# Mutational analysis of a minibinder designed against CbpM

The target was the chaperone modulatory protein CbpM from Alphaproteobacteria.

Target sequence: MMLETDVLAQIQGMTRTRLRICIEQEWVRPARSDRGHAFDALDVARLRLIAELTEDLQVNDDAVPIILSLVDQVHGLKRRLRLLDEAVAEQDETVRARIAEHLQTRESS

Starting minibinder sequence: SNDLTFLIYMAMVEEARELFENFVEKLRESLEDAEGSEELVRRAAKKVGEFFYEMLKEEVEESNLSEENKEKIKAGLKKVFGVN

The two are predicted to dock like this:
Amino acid sequence: MMLETDVLAQIQGMTRTRLRICIEQEWVRPARSDRGHAFDALDVARLRLIAELTEDLQVNDDAVPIILSLVDQVHGLKRRLRLLDEAVAEQDETVRARIAEHLQTRESS
Amino acid sequence: SNDLTFLIYMAMVEEARELFENFVEKLRESLEDAEGSEELVRRAAKKVGEFFYEMLKEEVEESNLSEENKEKIKAGLKKVFGVN
């Protein structure tokens, strides 16, 4: 979790004013804590892309939901990959071999 | 064994490709009215692609894949996201 001051220090192109806009527009929804807004890894990922695209390239704000949708999809992909890799690693060699054969059959159509 | 892990990561590369191609298409549609929209889409897609390559590269580096297979997966991701 990062606090607002950490976000402003680590994300190039992010100002306090711009960060407040991102929160008001609900492009990120940080947690509230007794030390202010707290940003998780997904929030930080959203803010980095928003800053690069809207501040550096001046992509209009209409594209922000499209950018954020991709962030969510890739984050979900990472999570599913980790869970699948862990689940497969728990199987014995016979089961793992059958899964591998199944995946190869589908790829070599 | 590592063979199954490799296949799982290759499936991830294919899913990432589909996600990114869909994103670029939606971005193009969203920006079609902007001045210089083709160049803007290309630059935006490049920056976004670099960002997501780095995110997924972390998973590859933390995997139990052999170094040879890590390089193959990273090469696939670079191709997907347009990274050199």
């Amino acid at each position: 979790m990062m606090l607002e001051t950490d976000v402003l220090a680590q994300i190039q192109g992010m100002t306090r004013t711009r960060l407040r806009i991102c929160i008001e527009q609900e492009w990120v929804r940080p947690a509230r804590s007794d030390r202010g807004h707290a940003f998780d890894a997904l929030d930080v990922a959203r803010l980095r892309l928003i800053a690069e695209l809207t501040e550096d390239l001046q992509v209009n704000d209409d594209a922000v939901p499209i950018i954020l949708s991709l962030v969510d999809q890739v984050h979900g992909l990472k999570r599913r990959l980790r869970l699948l890799d862990e689940a497969v690693a728990e199987q014995d060699e016979t089961v793992r071999a059958r899964i591998a054969e199944h995946l190869q059959t589908r790829e070599s159509s | 064994s590592n063979d199954l892990t490799f296949l799982i990561y290759m499936a991830m590369v294919e899913e990432a490709r589909e996600l990114f191609e869909n994103f670029v298409e939606k971005l193009r549609e969203s920006l079609e009215d902007a001045e210089g929209s083709e160049e803007l889409v290309r630059r935006a897609a490049k920056k976004v692609g670099e960002f997501f390559y780095e995110m997924l590269k972390e998973e590859v580096e933390e995997s139990n894949l052999s170094e040879e297979n890590k390089e193959k997966i990273k090469a696939g991701l670079k191709k997907v996201f347009g990274v050199n």

All structures were computed and all binding outcomes were inferred from them; nothing was measured.

## Hydrophobic contacts of the two binder helices

The starting design served as the template for the first mutant, which changed F to Y at position 23 and F to M at position 51. F23, in helix 1, had rested on target I66, I67 and L70, and F51, in helix 2, on target A45 and L49. Predicted binding strength was far lower than for the template. The mutant could not be placed reliably on the target. Burying a hydroxyl or losing an aromatic ring may have been responsible.

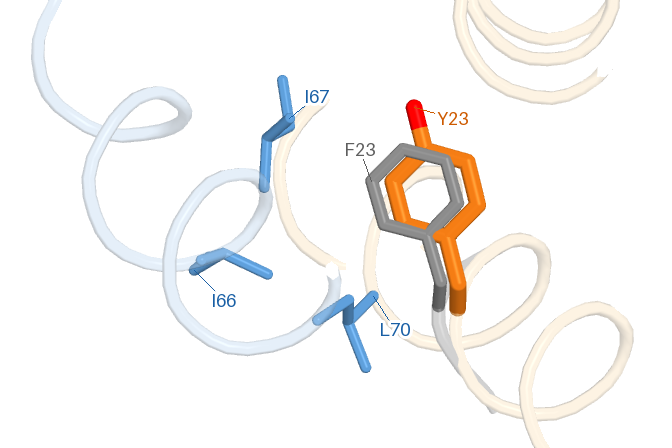
F to Y at position 23 beside target I66, I67 and L70, with the old side chain gray, the new one orange and target residues blue. The close-ups each come from a single predicted structure, whose polar contacts are dashed; the text goes by what most predictions agree on, which may be fewer bonds.

The next mutant combined T to R at position 5, M to L at position 12 and L to N at position 27. M12 had lain against target L77 and L81, while T5 grazed target D85 and L27 grazed target A63 and I66. The computed outcome was strongly negative for binding. No dependable complex emerged, so contacts offered no explanation, although asparagine would be expected to suit those nonpolar neighbors poorly.

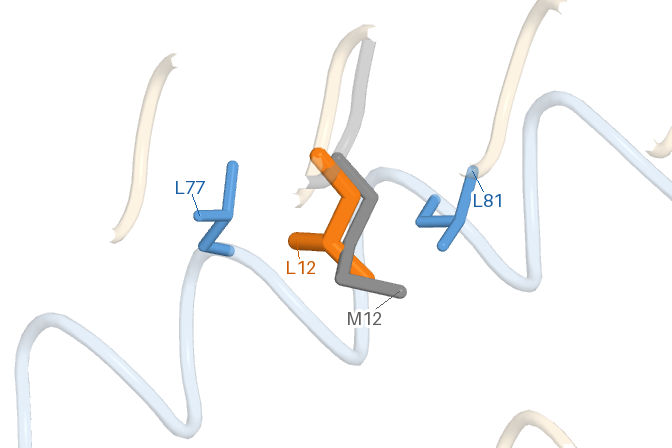
M to L at position 12, with target L77 and L81.

S to N at position 1 was paired with L to V at position 56. S1 had formed backbone hydrogen bonds with target E93 and R96, and L56 had covered target V74 and K78. Modelled binding suffered. N1 merely brushed target R96, and V56 scarcely reached the leucine's partners, suggesting that the lost hydrogen bonds, the shorter side chain or both mattered.

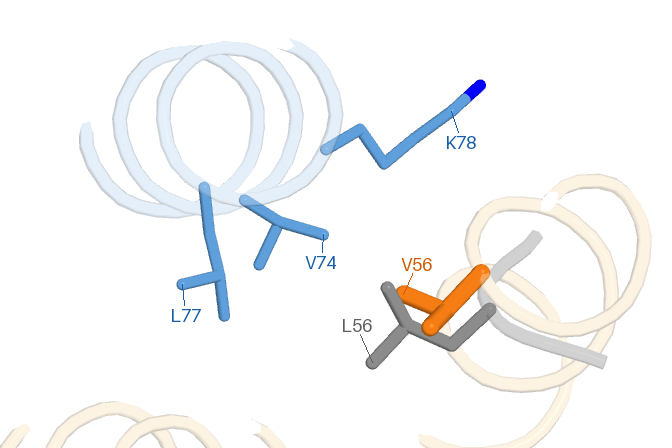
L to V at position 56, with target V74, L77 and K78.

Another mutant carried E to F at position 15 and L to A at position 40. E15 had touched target L77 and formed a salt bridge with target R80; L40 had sat against target L57 and V59. Predicted affinity fell far below the template's. F15 retained the L77 contact without the bridge, and A40 only skimmed target L57. A new bridge from binder E58 to target K78 apparently could not compensate.

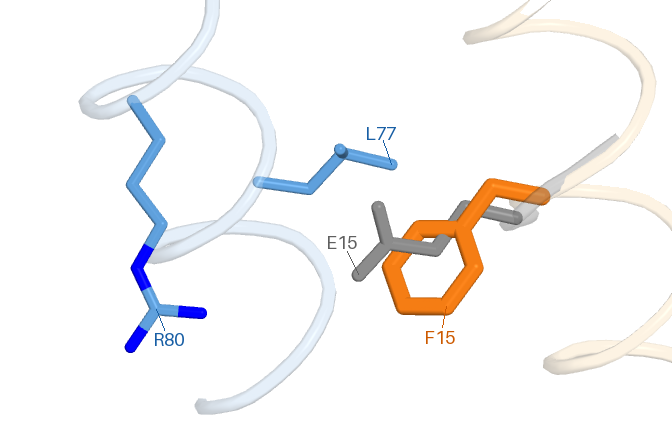
E to F at position 15, with target L77 and R80.

## The start of helix 1 and the patch around target L57

L to F at position 4 accompanied F to W at position 52. L4 had nestled among target V88, R96, I99 and A100, and F52 against target L70, V71 and V74. Relative to the template, the computed effect on binding was sharply negative. No reliable binding mode was found. Both mutations added bulk at already occupied sites, making crowding a plausible cause.

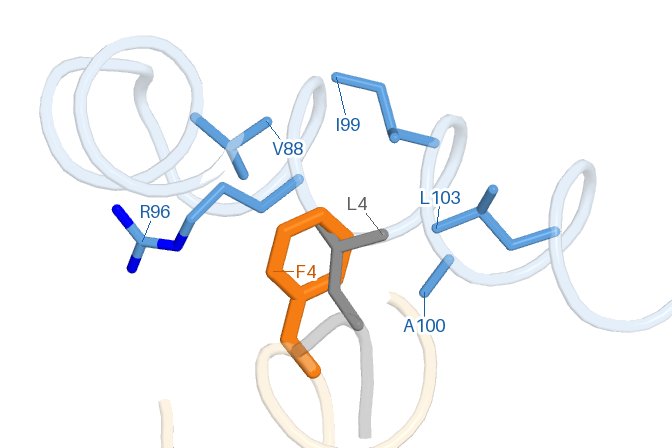
L to F at position 4, with target V88, R96, I99 and A100.

Within helix 1, T to S at position 5 was combined with I to L at position 8. T5 had only brushed target D85, while I8 contacted target L84 and V88. Predicted binding improved, and this mutant became the template. S5 formed a hydrogen bond with target D85, and L8 added that aspartate to the isoleucine's contacts. Removing two β-branched side chains may have eased the helix's fit, although neither mutation was tested alone.

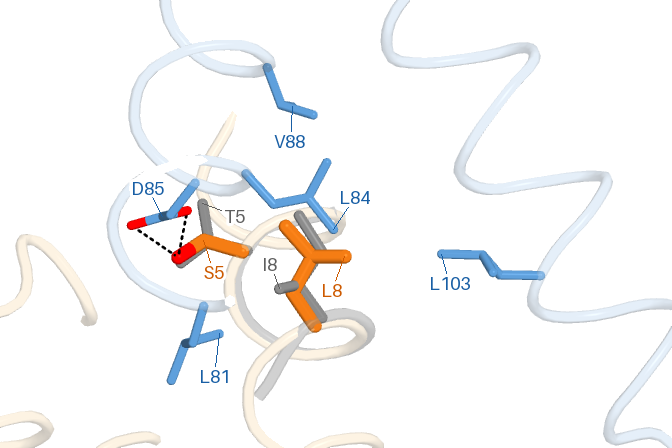
I to L at position 8 and T to S at position 5, with target L84, D85 and V88.

The following mutant introduced F to E at position 20, S to N at position 30 and K to F at position 47. The old contacts were all marginal: F20 with target L70, S30 with target D62, A63 and I66, and K47 with target E52, L53 and L57. Modelled binding seemed weaker than for the new template. N30 hydrogen-bonded to the backbone of target D62, and F47 settled on target L49, E52, L53 and L57. However, E20 found no stable partner, binder L8 left target L84 and binder R43 left target L57, which perhaps outweighed the gains.

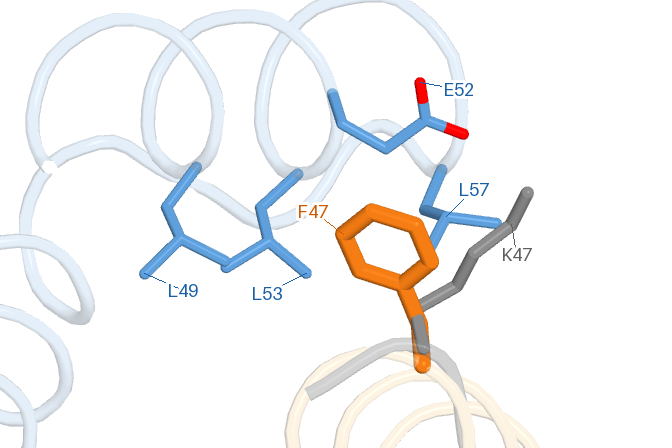
K to F at position 47, with target L49, E52, L53 and L57.

L to N at position 8 came with M to I at position 12 and L to V at position 40. L8 had engaged target L84, D85 and V88; M12, target L77 and L81; and L40, target L57 and V59. The computed result was negative for binding. I12 preserved both partners, but N8 kept only target L84 and V40 made faint contact. Binder L4 also lost target R96, I99 and A100, suggesting that the start of helix 1 had loosened.

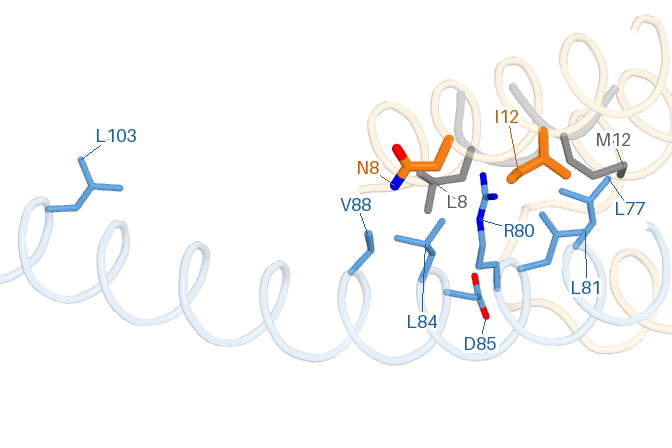
L to N at position 8 and M to I at position 12, with target L77, L81, L84 and V88.

A further mutant changed L to R at position 8, S to Y at position 30 and L to K at position 40. The leucines had covered the patches around target L84 and L57, respectively, while S30 skimmed target D62, A63 and I66. Predicted binding suffered severely. R8 formed a salt bridge with target D85 and Y30 a hydrogen bond with target N60, but R8 missed target V88, K40 lost close packing and binder S5 lost its bond to D85. The new polar contacts seemed a poor exchange for the hydrophobic ones.

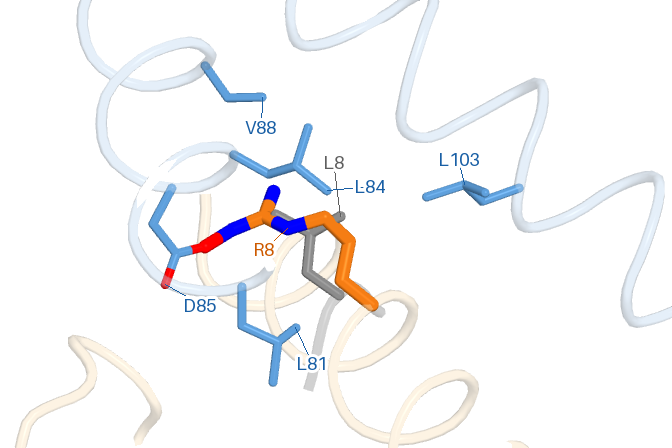
L to R at position 8, with target L84, D85 and V88.

## The central face and its margins

F to Y at position 23 recurred, now with L to F at position 31 and M to Q at position 55. In this template, F23 lay on target I66, I67 and L70, whereas L31 only grazed target V59, and M55 target V74 and K78. Expected binding strength was far below the template's. F31 pressed against target V59 and Q55 hydrogen-bonded to target K78, but Y23 lost target I67 and neighboring contacts shifted. Both mutants containing Y23 fared badly, consistent with a hydroxyl being unwelcome there, though neither isolated it.

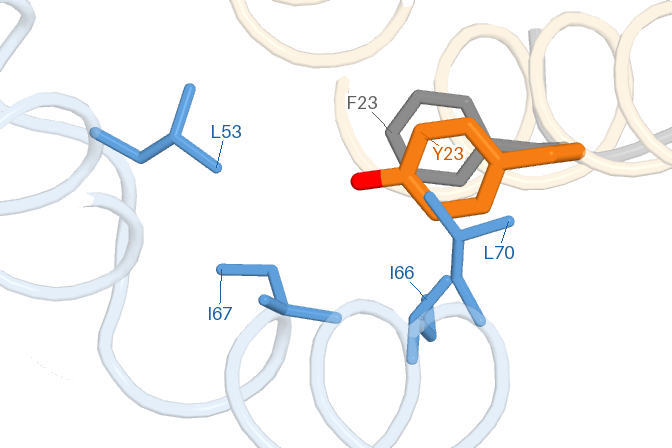
F to Y at position 23, with target L53, I66, I67 and L70.

Next came L to W at position 19, A to Y at position 44 and F to M at position 52. L19 had contacted target Q73, A44 had lightly touched target L53, L57 and V59, and F52 had covered target L70, V71 and V74. The computed outcome was heavily negative for binding. W19 added target L77 and Y44 reached target V59, N60 and A63, while M52 lost target V71. Binder L8, K26 and L40 also lost contacts, so the larger rings may have displaced existing packing.

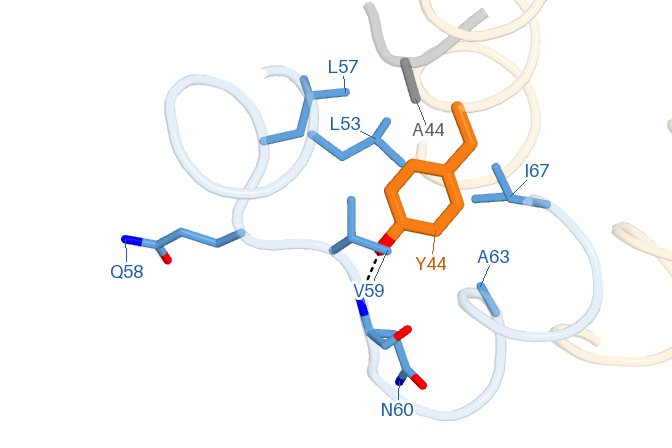
A to Y at position 44, with target L57, V59, N60 and A63.

A to R at position 11 was paired with S to A at position 30. A11 had lacked a consistent partner, and S30 had brushed target D62, A63 and I66. Predicted binding was essentially unaffected, and the template was retained. R11 reached target L103, while A30 lay loosely near target N60 and I66. Both positions appeared peripheral, although opposing effects could have cancelled.

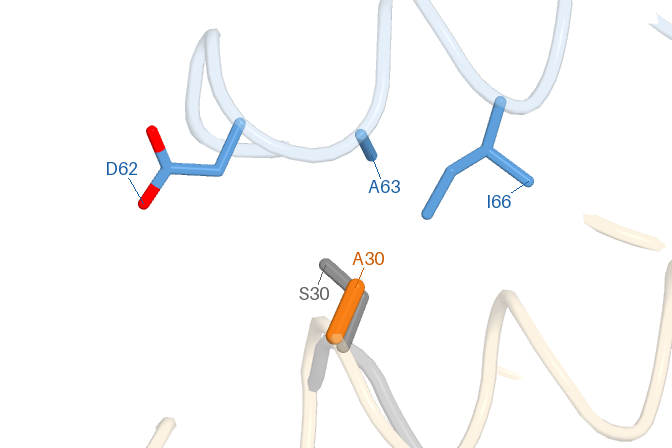
S to A at position 30, with target D62, A63 and I66.

Another combination was L to A at position 8, E to D at position 15 and F to L at position 51. L8 had met target L84, D85 and V88; E15, target L77 and R80; and F51, target A45 and L49. Modelled affinity was much lower than for the template. The smaller replacements kept only target L84, L77 and L49, respectively, and binder L4 and L7 both lost target A100. Reduced reach probably contributed, since D15 retained the charge but not the salt bridge to R80.

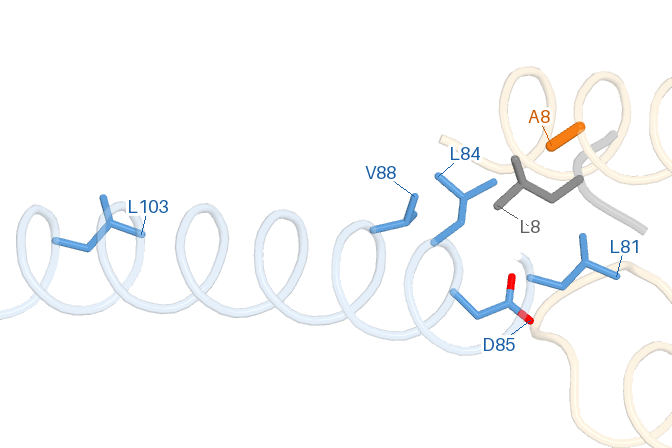
L to A at position 8, with target L84, D85 and V88.

## Contacts along the target's helices

Y to D at position 9 accompanied E to Y at position 59. Y9 had rested on target L81, and E59 had formed a salt bridge with target R82. Against the template, the computed effect on binding was unfavorable. D9 made no lasting contact, while Y59 lay across target K78, L81 and R82. That packing apparently did not replace the lost charge pair and ring contact.

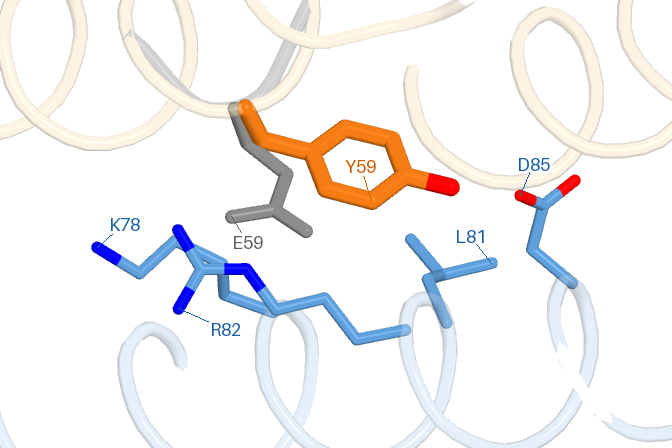
E to Y at position 59, with target K78, L81 and R82.

L to F at position 19 was combined with L to R at position 40. L19 had touched target Q73, and L40 target L57 and V59. Predicted binding declined. F19 added target L77, but R40 exchanged the leucine's packing for a hydrogen bond to the backbone of target Q58. Like alanine, valine and lysine before it, arginine seemed unable to cover this nonpolar patch.

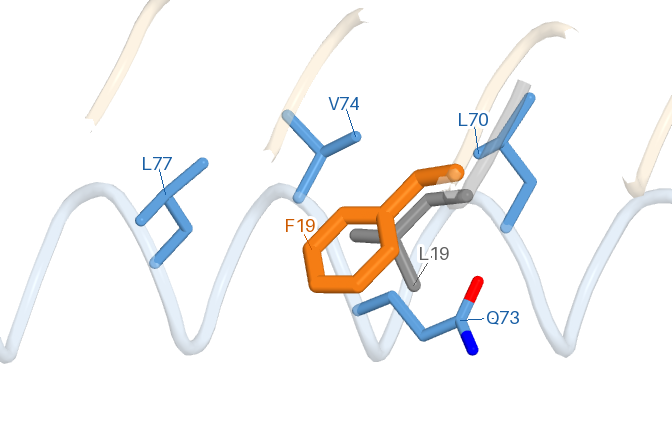
L to F at position 19, with target Q73 and L77.

The next mutant changed L to V at position 4, F to Y at position 51 and F to L at position 52. L4 had contacted target V88, R96, I99 and A100; F51, target A45 and L49; and F52, target L70, V71 and V74. Predicted binding strength was far higher than for the template, and all three mutations were kept. V4 gave up target I99, Y51 added target V71 and L52 retained the phenylalanine's partners. Binder F20, L27 and L31 gained packing against target L70, I67 and A63, respectively, although binder K26 left target I66. The smaller side chains may have let helix 1 settle closer, but no single mutation could be credited.

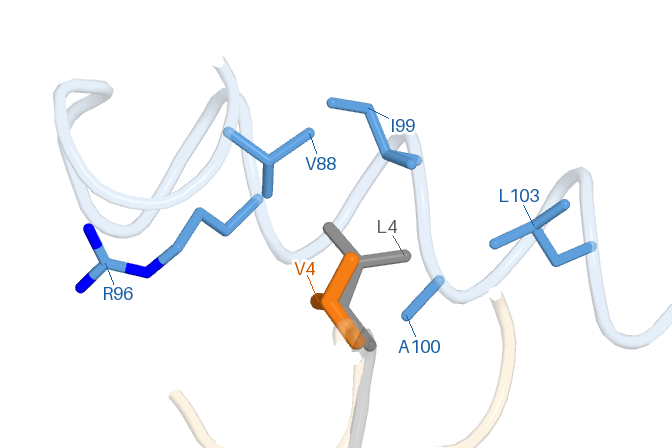
L to V at position 4, with target V88, R96, I99 and A100.

## The interface as a whole

This last mutant was the best design, with predicted binding far above that of the start and a confidently modelled interface. It carried V4, S5, L8, Y51 and L52.

Final sequence: SNDVSFLLYMAMVEEARELFENFVEKLRESLEDAEGSEELVRRAAKKVGEYLYEMLKEEVEESNLSEENKEKIKAGLKKVFGVN

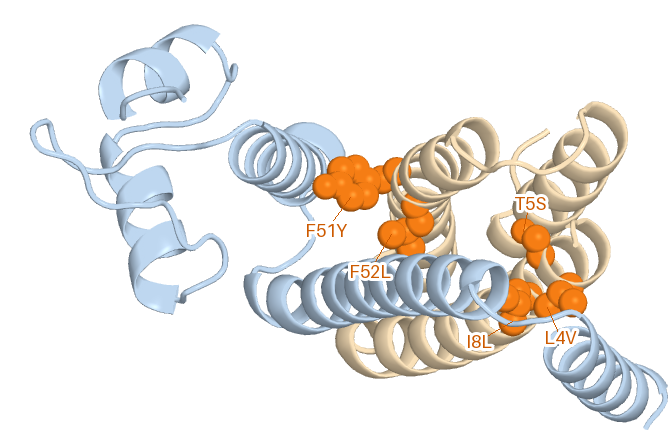
The whole final complex, with the target pale blue, the binder pale orange and side chains differing from the start as orange spheres.

The predictions favored an extended hydrophobic face with closely matched side chains. On helix 1, this meant a compact aliphatic residue at position 4 against target V88 and A100, leucine at 8 against target L84, methionine at 12 against target L77 and L81, and phenylalanine at 23 against target I66, I67 and L70. On helix 2, it meant leucine at 40 against target L57 and V59, an aromatic ring at 51 against target A45 and L49, and leucines at 52 and 56 around target V74. Polar contacts complemented this face: serine at 5 bonded to target D85, glutamate at 15 paired with target R80, and glutamates at 59 and 62 paired with target R82.

Because mutations always came in combination, individual preferences remained inferences. Within that limit, the predictions argued against shortened or charged residues at binder positions 8 and 40, a hydroxyl at 23, extra bulk at 4, 19, 44 or 52, and any new contact gained by sacrificing those salt bridges.